# Side-chain changes in a minibinder against an acyl-CoA synthetase

The starting design is a 92-residue minibinder that sits against an acyl-CoA synthetase from Actinomycetota, mainly through its third and fourth helices.

Target sequence: MRITGRKKEFIVTAVGKNMAPAVLQDAVRSHRLVSQVIVIGDQQPFIAAIVTLDVDELAKWAEDNGARAFAQSDLTRELLEDDRETLRQEISTAIEAANERVSRAESIREFRILSSDFTIETNELTPTLKMKRKVIASRHRVVIEEIYRPR

Starting design: DEEEFEFDEDDFEFEEIYEEFEGEGVTRAQLIKILRATFTEALEDDGELNLNTFIVYAKLRLRLYFKNSRLRRRLKKRMIRLFKRVQRRRRR

Modelled complex:
């Protein structure tokens, strides 16, 4: 079989900016708390991201950051509100760092953190663990619509 | 489109990883399969290895094979260490 390069996927925003989501997805995914990142914005006014969390690292992070009540309970329990805000700030910082790699027009402006991860069982990942963008967009349509709701 | 990374099964660091985990239900075949696939995912079209991609797929693949979270974290750490060594050796 001949080895050929794989096509790069691009997002084109409503204002015509062309960007490759992989740069941002890879950068944000390097953060220890992050499991998956899907960068969205095709035909939308700005770039946004949906982020899932690494439950193993989240448990360790909770313990290290003094969320003792959470660390003593099952990880399936929700974090206390202050701990959720601290977690949100951690992810926000990772996104800001990732945005330094792209122009302002290509930057992630909004993000949401999901309570569960993408899996093969939910059909959001292929058997080779690639994200199925259309399936993910369909399953999380409400979250995506909320991101882009006029304000 | 698929290109497979050639993994050296006789690498001393691979043997150290396997020996560390063999008593915890990690088989040699599983470890080889996990490493080969994860390195393959990390291989860019230009022949460079991408650390961020390796980490992402290591996390996902380890969850397929192992329920024990402590085992997954420990094995991931060793896999990343091996990756960095391999990456250094491939520089020209």
């Amino acid at each position: 079989m001949r080895i050929t390069g794989r096509k790069k996927e691009f997002i084109v925003t409503a204002v015509g900016k062309n960007m490759a989501p992989a740069v941002l997805q890879d950068a944000v995914r390097s953060h220890r708390l992050v499991s998956q990142v899907i960068v969205i914005g095709d035909q939308q006014p700005f770039i946004a991201a949906i982020v899932t969390l690494d439950v193993d690292e989240l448990a360790k992070w909770a313990e290290d950051n003094g969320a003792r009540a959470f660390a003593q309970s099952d990880l399936t329990r929700e974090l206390l509100e202050d701990d959720r805000e601290t977690l949100r700030q951690e992810i926000s910082t990772a996104i800001e760092a990732a945005n330094e790699r792209v122009s302002r027009a290509e930057s992630i402006r909004e993000f949401r953190i999901l309570s569960s991860d993408f899996t093969i069982e939910t059909n959001e990942l292929t058997p080779t663990l690639k994200m199925k963008r259309k399936v993910i967009a369909s399953r999380h349509r409400v979250v995506i619509e909320e991101i882009y709701r006029p304000r | 489109d698929e290109e497979e990374f050639e993994f050296d099964e006789d690498d001393f660091e691979f043997e150290e990883i396997y020996e560390e985990f063999e008593g915890e239900g990690v088989t040699r075949a599983q470890l080889i399969k996990i490493l080969r696939a994860t390195f393959t995912e990390a291989l860019e079209d230009d022949g460079e290895l991408n650390l961020n991609t390796f980490i992402v797929y290591a996390k996902l693949r380890l969850r397929l094979y192992f329920k024990n979270s402590r085992l997954r974290r420990r094995l991931k750490k060793r896999m990343i260490r091996l990756f960095k060594r391999v990456q250094r050796r491939r520089r020209r």

In binder helix 3, Y57, L60, R61 and L64 gather around target L129, while K59 and R63 pair with target D54 and D117. Helix 4 presents R72 and K76 to the acidic target residues D56 and E57, and E41 in helix 2 pairs with target K130. All structures and effects on binding are computed, not measured. Each step alters the parent sequence, meaning the best design up to that point.

Step 1. L60A shortens a helix 3 leucine that rests on target Q36 and L129. The change is predicted to be harmful and is dropped. No reliable pose emerges, so new contacts cannot be assigned, but alanine is probably too small to fill the space against L129.

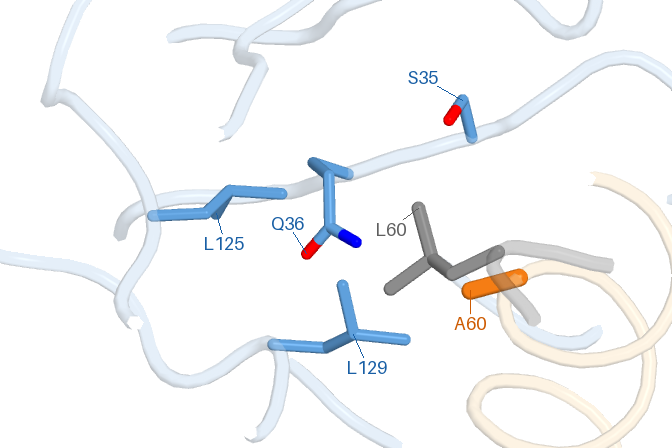
L60A is shown near target S35, Q36, L125 and L129, with the old side chain gray, the new one orange and target residues blue. Here and below, any dashes link polar atoms that lie close in one sampled model; some don't hold up in repeat predictions, and the text doesn't count them.

Step 2. V56H replaces a helix 3 valine that lies against target R29. The modelled interface improves greatly, and this variant becomes the parent sequence. H56 still meets R29, but the binder shifts and its S69 gains a hydrogen bond to target D56. The larger, polar ring may suit this polar edge of the site and seat the binder better.

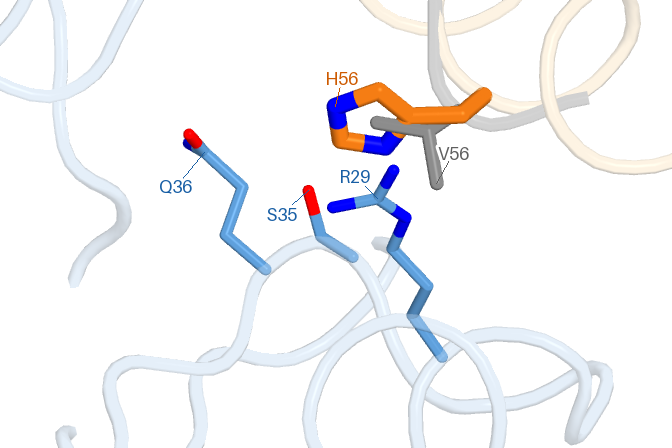
V56H is shown with target R29, S35 and Q36.

Step 3. T38S/S69W changes a helix 2 threonine with no steady target contact and the helix 4 serine bonded to target D56. The variant is predicted to bind more tightly, and both changes are carried forward. S38 remains out of contact, whereas W69 spreads across target D56, A59 and K60. Binder R70 and R73 also gain salt bridges to target E63 and E57, respectively. The broad indole ring covering the target helix is the likelier cause, although the two changes are not tested separately.

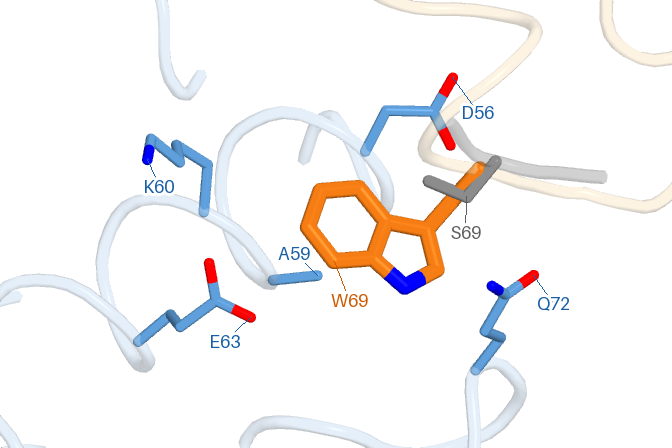
S69W is shown with target D56, A59, K60, E63 and Q72.

Step 4. D1E lengthens the binder's first residue, which has no lasting contact with the target. The ranking is essentially unchanged, and the parent sequence stays. E1 also finds no partner, which fits a conservative change away from the interface. A hydrogen bond that the parent sequence makes from H56 to the backbone of target S35 disappears at no evident cost.

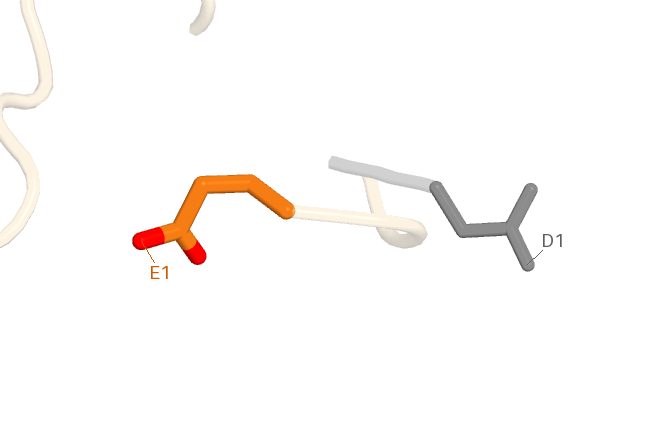
D1E is shown with the old binder laid onto the new pose and no target residue near enough to draw.

Step 5. E2G/K76Q alters a loop glutamate with no steady partner and the helix 4 lysine paired with target E57. This variant ranks lower and is set aside. Neither new residue engages the target, and binder K59 loses its hydrogen bond to the backbone of target V34. Removing a positive charge beside E57 is a plausible cause, though the glycine may contribute.

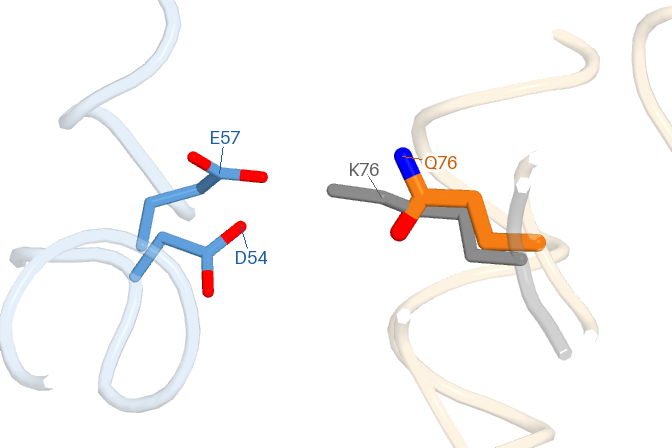
K76Q is shown with target D54 and E57.

Step 6. R72L replaces a helix 4 arginine that both lies against target D56 and forms a salt bridge with it. Predicted binding is much weaker, so R72 is retained. The binder can no longer be placed with confidence. Leucine presumably fails because it offers the aspartate neither a countercharge nor hydrogen bonds.

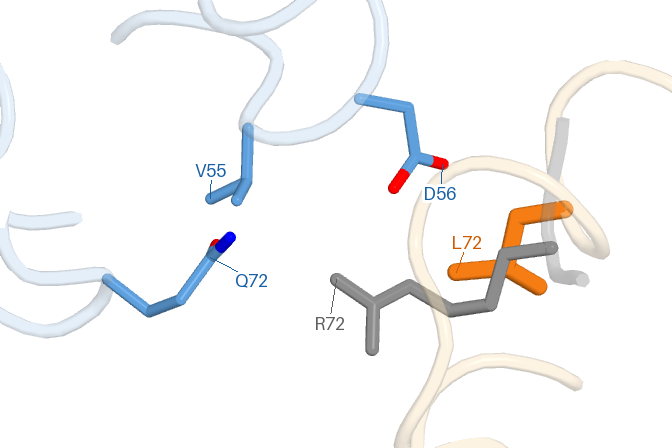
R72L is shown with target V55, D56 and Q72.

Step 7. R63S exchanges the helix 3 arginine that pairs with target D117. The modelled interface deteriorates, and the change is not kept. S63 makes no stable contact, probably because a short, neutral side chain cannot reach or attract this acidic loop residue.

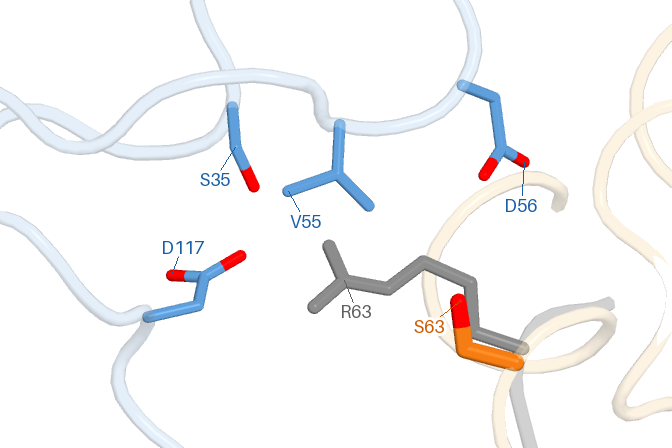
R63S is shown with target S35, V55, D56 and D117.

Step 8. L60M/R73Q changes the leucine on target Q36 and L129, along with a helix 4 arginine that lies along target D56, E57 and K60 and pairs with E57. The variant ranks far lower and is discarded. M60 keeps only L129, and Q73 merely grazes D56 and E57. The binder shifts: its R63 trades target D117 for D56, K59 loses target V34, and W69 leaves target A59. Reduced packing on both helices may be responsible, but the share of each change is unknown.

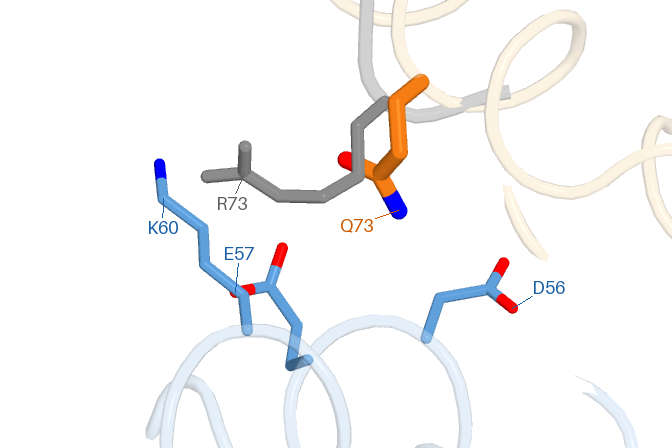
R73Q is shown with target D56, E57 and K60.

Step 9. R70S replaces the helix 4 arginine paired with target E63. The design is predicted to bind more weakly, and the parent sequence stands. S70 has no steady partner, and binder W69 loses contact with target K60. The salt bridge may therefore also help hold the neighbouring tryptophan in place.

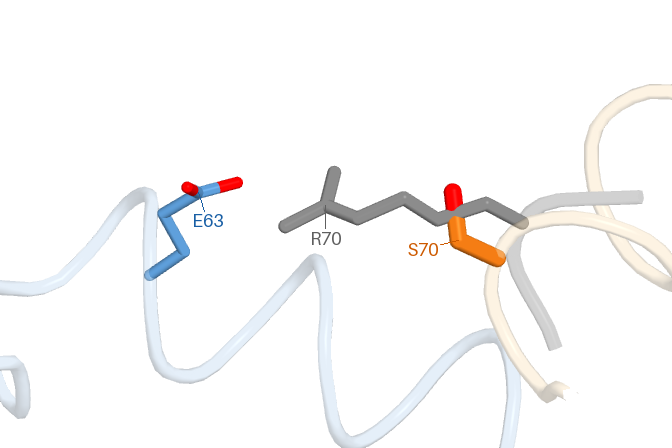
R70S is shown with target E63.

Step 10. R73Y puts an aromatic ring in place of the arginine that spans target D56, E57 and K60. The change is predicted to be harmless, but brings no clear gain and is not adopted. Y73 rests against E57 and K60 without a salt bridge, suggesting that enough packing can substitute for charge here.

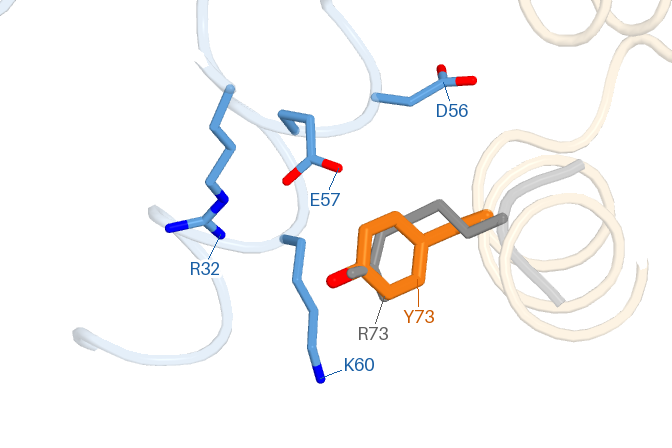
R73Y is shown with target R32, D56, E57 and K60.

Step 11. R73H introduces a smaller ring at the same position, where arginine touches target D56, E57 and K60. It ranks below the parent sequence and is dropped. H73 only brushes E57. Taken with the tyrosine result, this suggests that the side chain must be long enough to lie against the target helix.

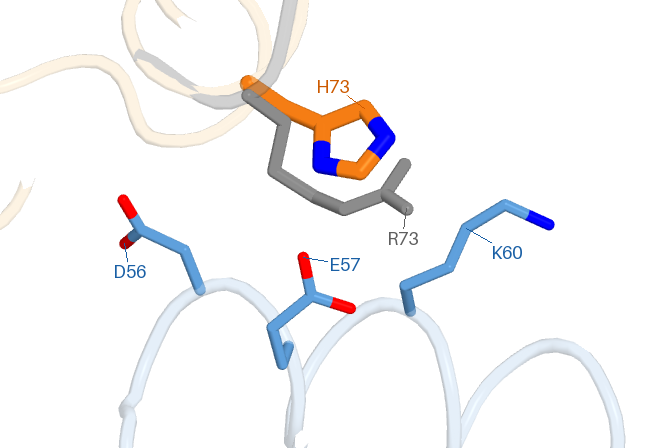
R73H is shown with target D56, E57 and K60.

Step 12. K59R changes the helix 3 lysine that pairs with target D54 and bonds to the backbone of target V34. Predicted binding is about the same, and K59 stays. R59 preserves the D54 salt bridge and bonds to the backbone of target S35 instead. Elsewhere, binder Y57 replaces E41 as the polar partner of target K130, K76 gains a salt bridge to target D54, and H56 loses its bond to S35. These gains and losses appear to balance.

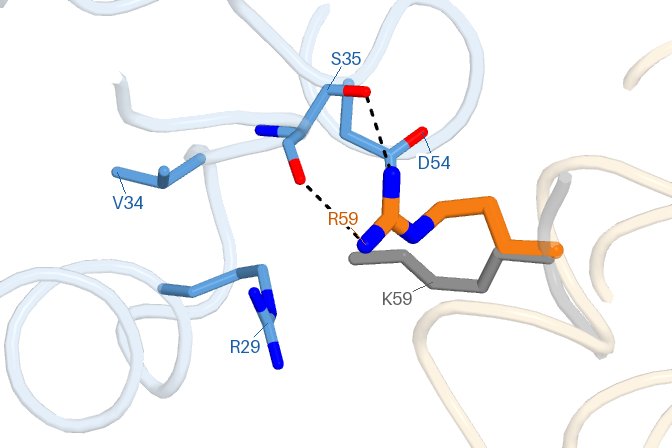
K59R is shown with target R29, V34, S35 and D54.

Step 13. L64F/K76R alters a helix 3 leucine touching target I120 and L129 and the lysine paired with target E57. Together they are predicted to be harmful, and neither is kept. F64 has no steady contact, while R76 forms salt bridges with target D54, D56 and E57. Binder Y57, E41 and H56 change contacts as in step 12. Lost nonpolar packing may outweigh the added charge pairs, although neither change is isolated.

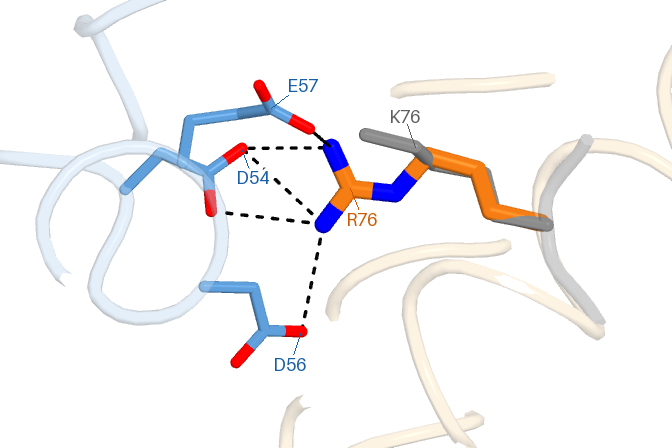
K76R is shown with target D54, D56 and E57.

Step 14. L60Y/R63K replaces the leucine on target Q36 and L129 and the arginine paired with target D117. The modelled interface deteriorates sharply, leaving the parent sequence in place. Y60 meets target I120 and L129, while K63 loses D117 and only skims target V55. In the shifted pose, binder H56 moves from target R29 and S35 to L129, and E41 loses target K130. The bulky ring may displace helix 3, and lysine may be a poor match for D117, but these effects cannot be separated.

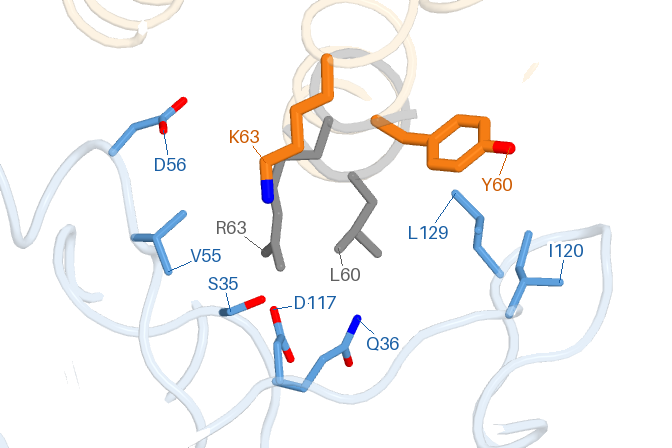
L60Y/R63K is shown with target S35, Q36, V55, D56, D117, I120 and L129.

Step 15. N52D/K76E changes a helix 3 asparagine lightly touching target S30 and the lysine paired with target E57. Weaker binding is predicted, and the pair is dropped. D52 makes no steady contact, E76 lies close to target E57, and binder D46 approaches target D26. Binder K59 also loses target V34, and L64 loses target I120. Repulsion between like charges is a likely reason, with either change possibly contributing.

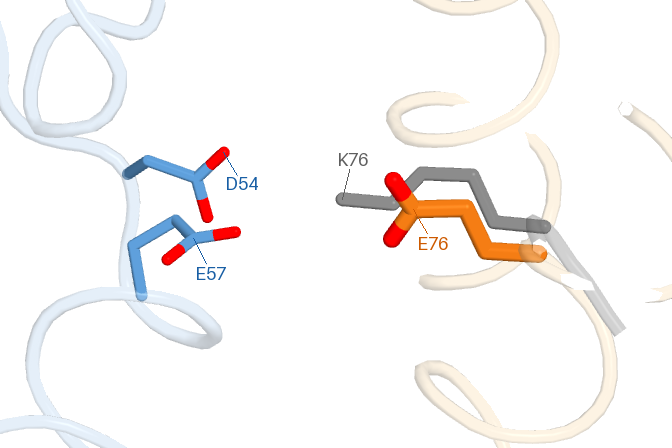
K76E is shown with target D54 and E57.

The best design overall is T38S/V56H/S69W, reached in step 3. It ranks far above the starting design, and its interface is predicted with confidence.

Final design: DEEEFEFDEDDFEFEEIYEEFEGEGVTRAQLIKILRASFTEALEDDGELNLNTFIHYAKLRLRLYFKNWRLRRRLKKRMIRLFKRVQRRRRR

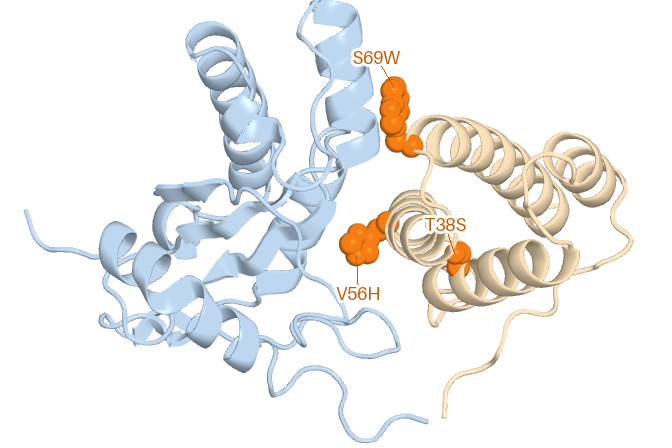
The final complex is shown with the target pale blue, the binder pale orange and the side chains of T38S/V56H/S69W as orange spheres.

The predictions favor a binder that combines a compact nonpolar patch with well-placed positive charges. On helix 3, they favor leucines at 60 and 64 against target L129, histidine at 56 beside target R29, lysine or arginine at 59 for target D54, and arginine at 63 for target D117. On helix 4, they favor arginines at 70 and 72 for target E63 and D56, and a long side chain, arginine or tyrosine, at 73. Tryptophan at 69 and a positive charge at 76 also appear useful, although these preferences, like that for L64, rest on paired changes. The predictions argue against shortening the side chains at 60, 63, 70 or 73, placing leucine at 72 and, less certainly, putting aromatic rings at 60 or 64 or a negative charge beside target E57.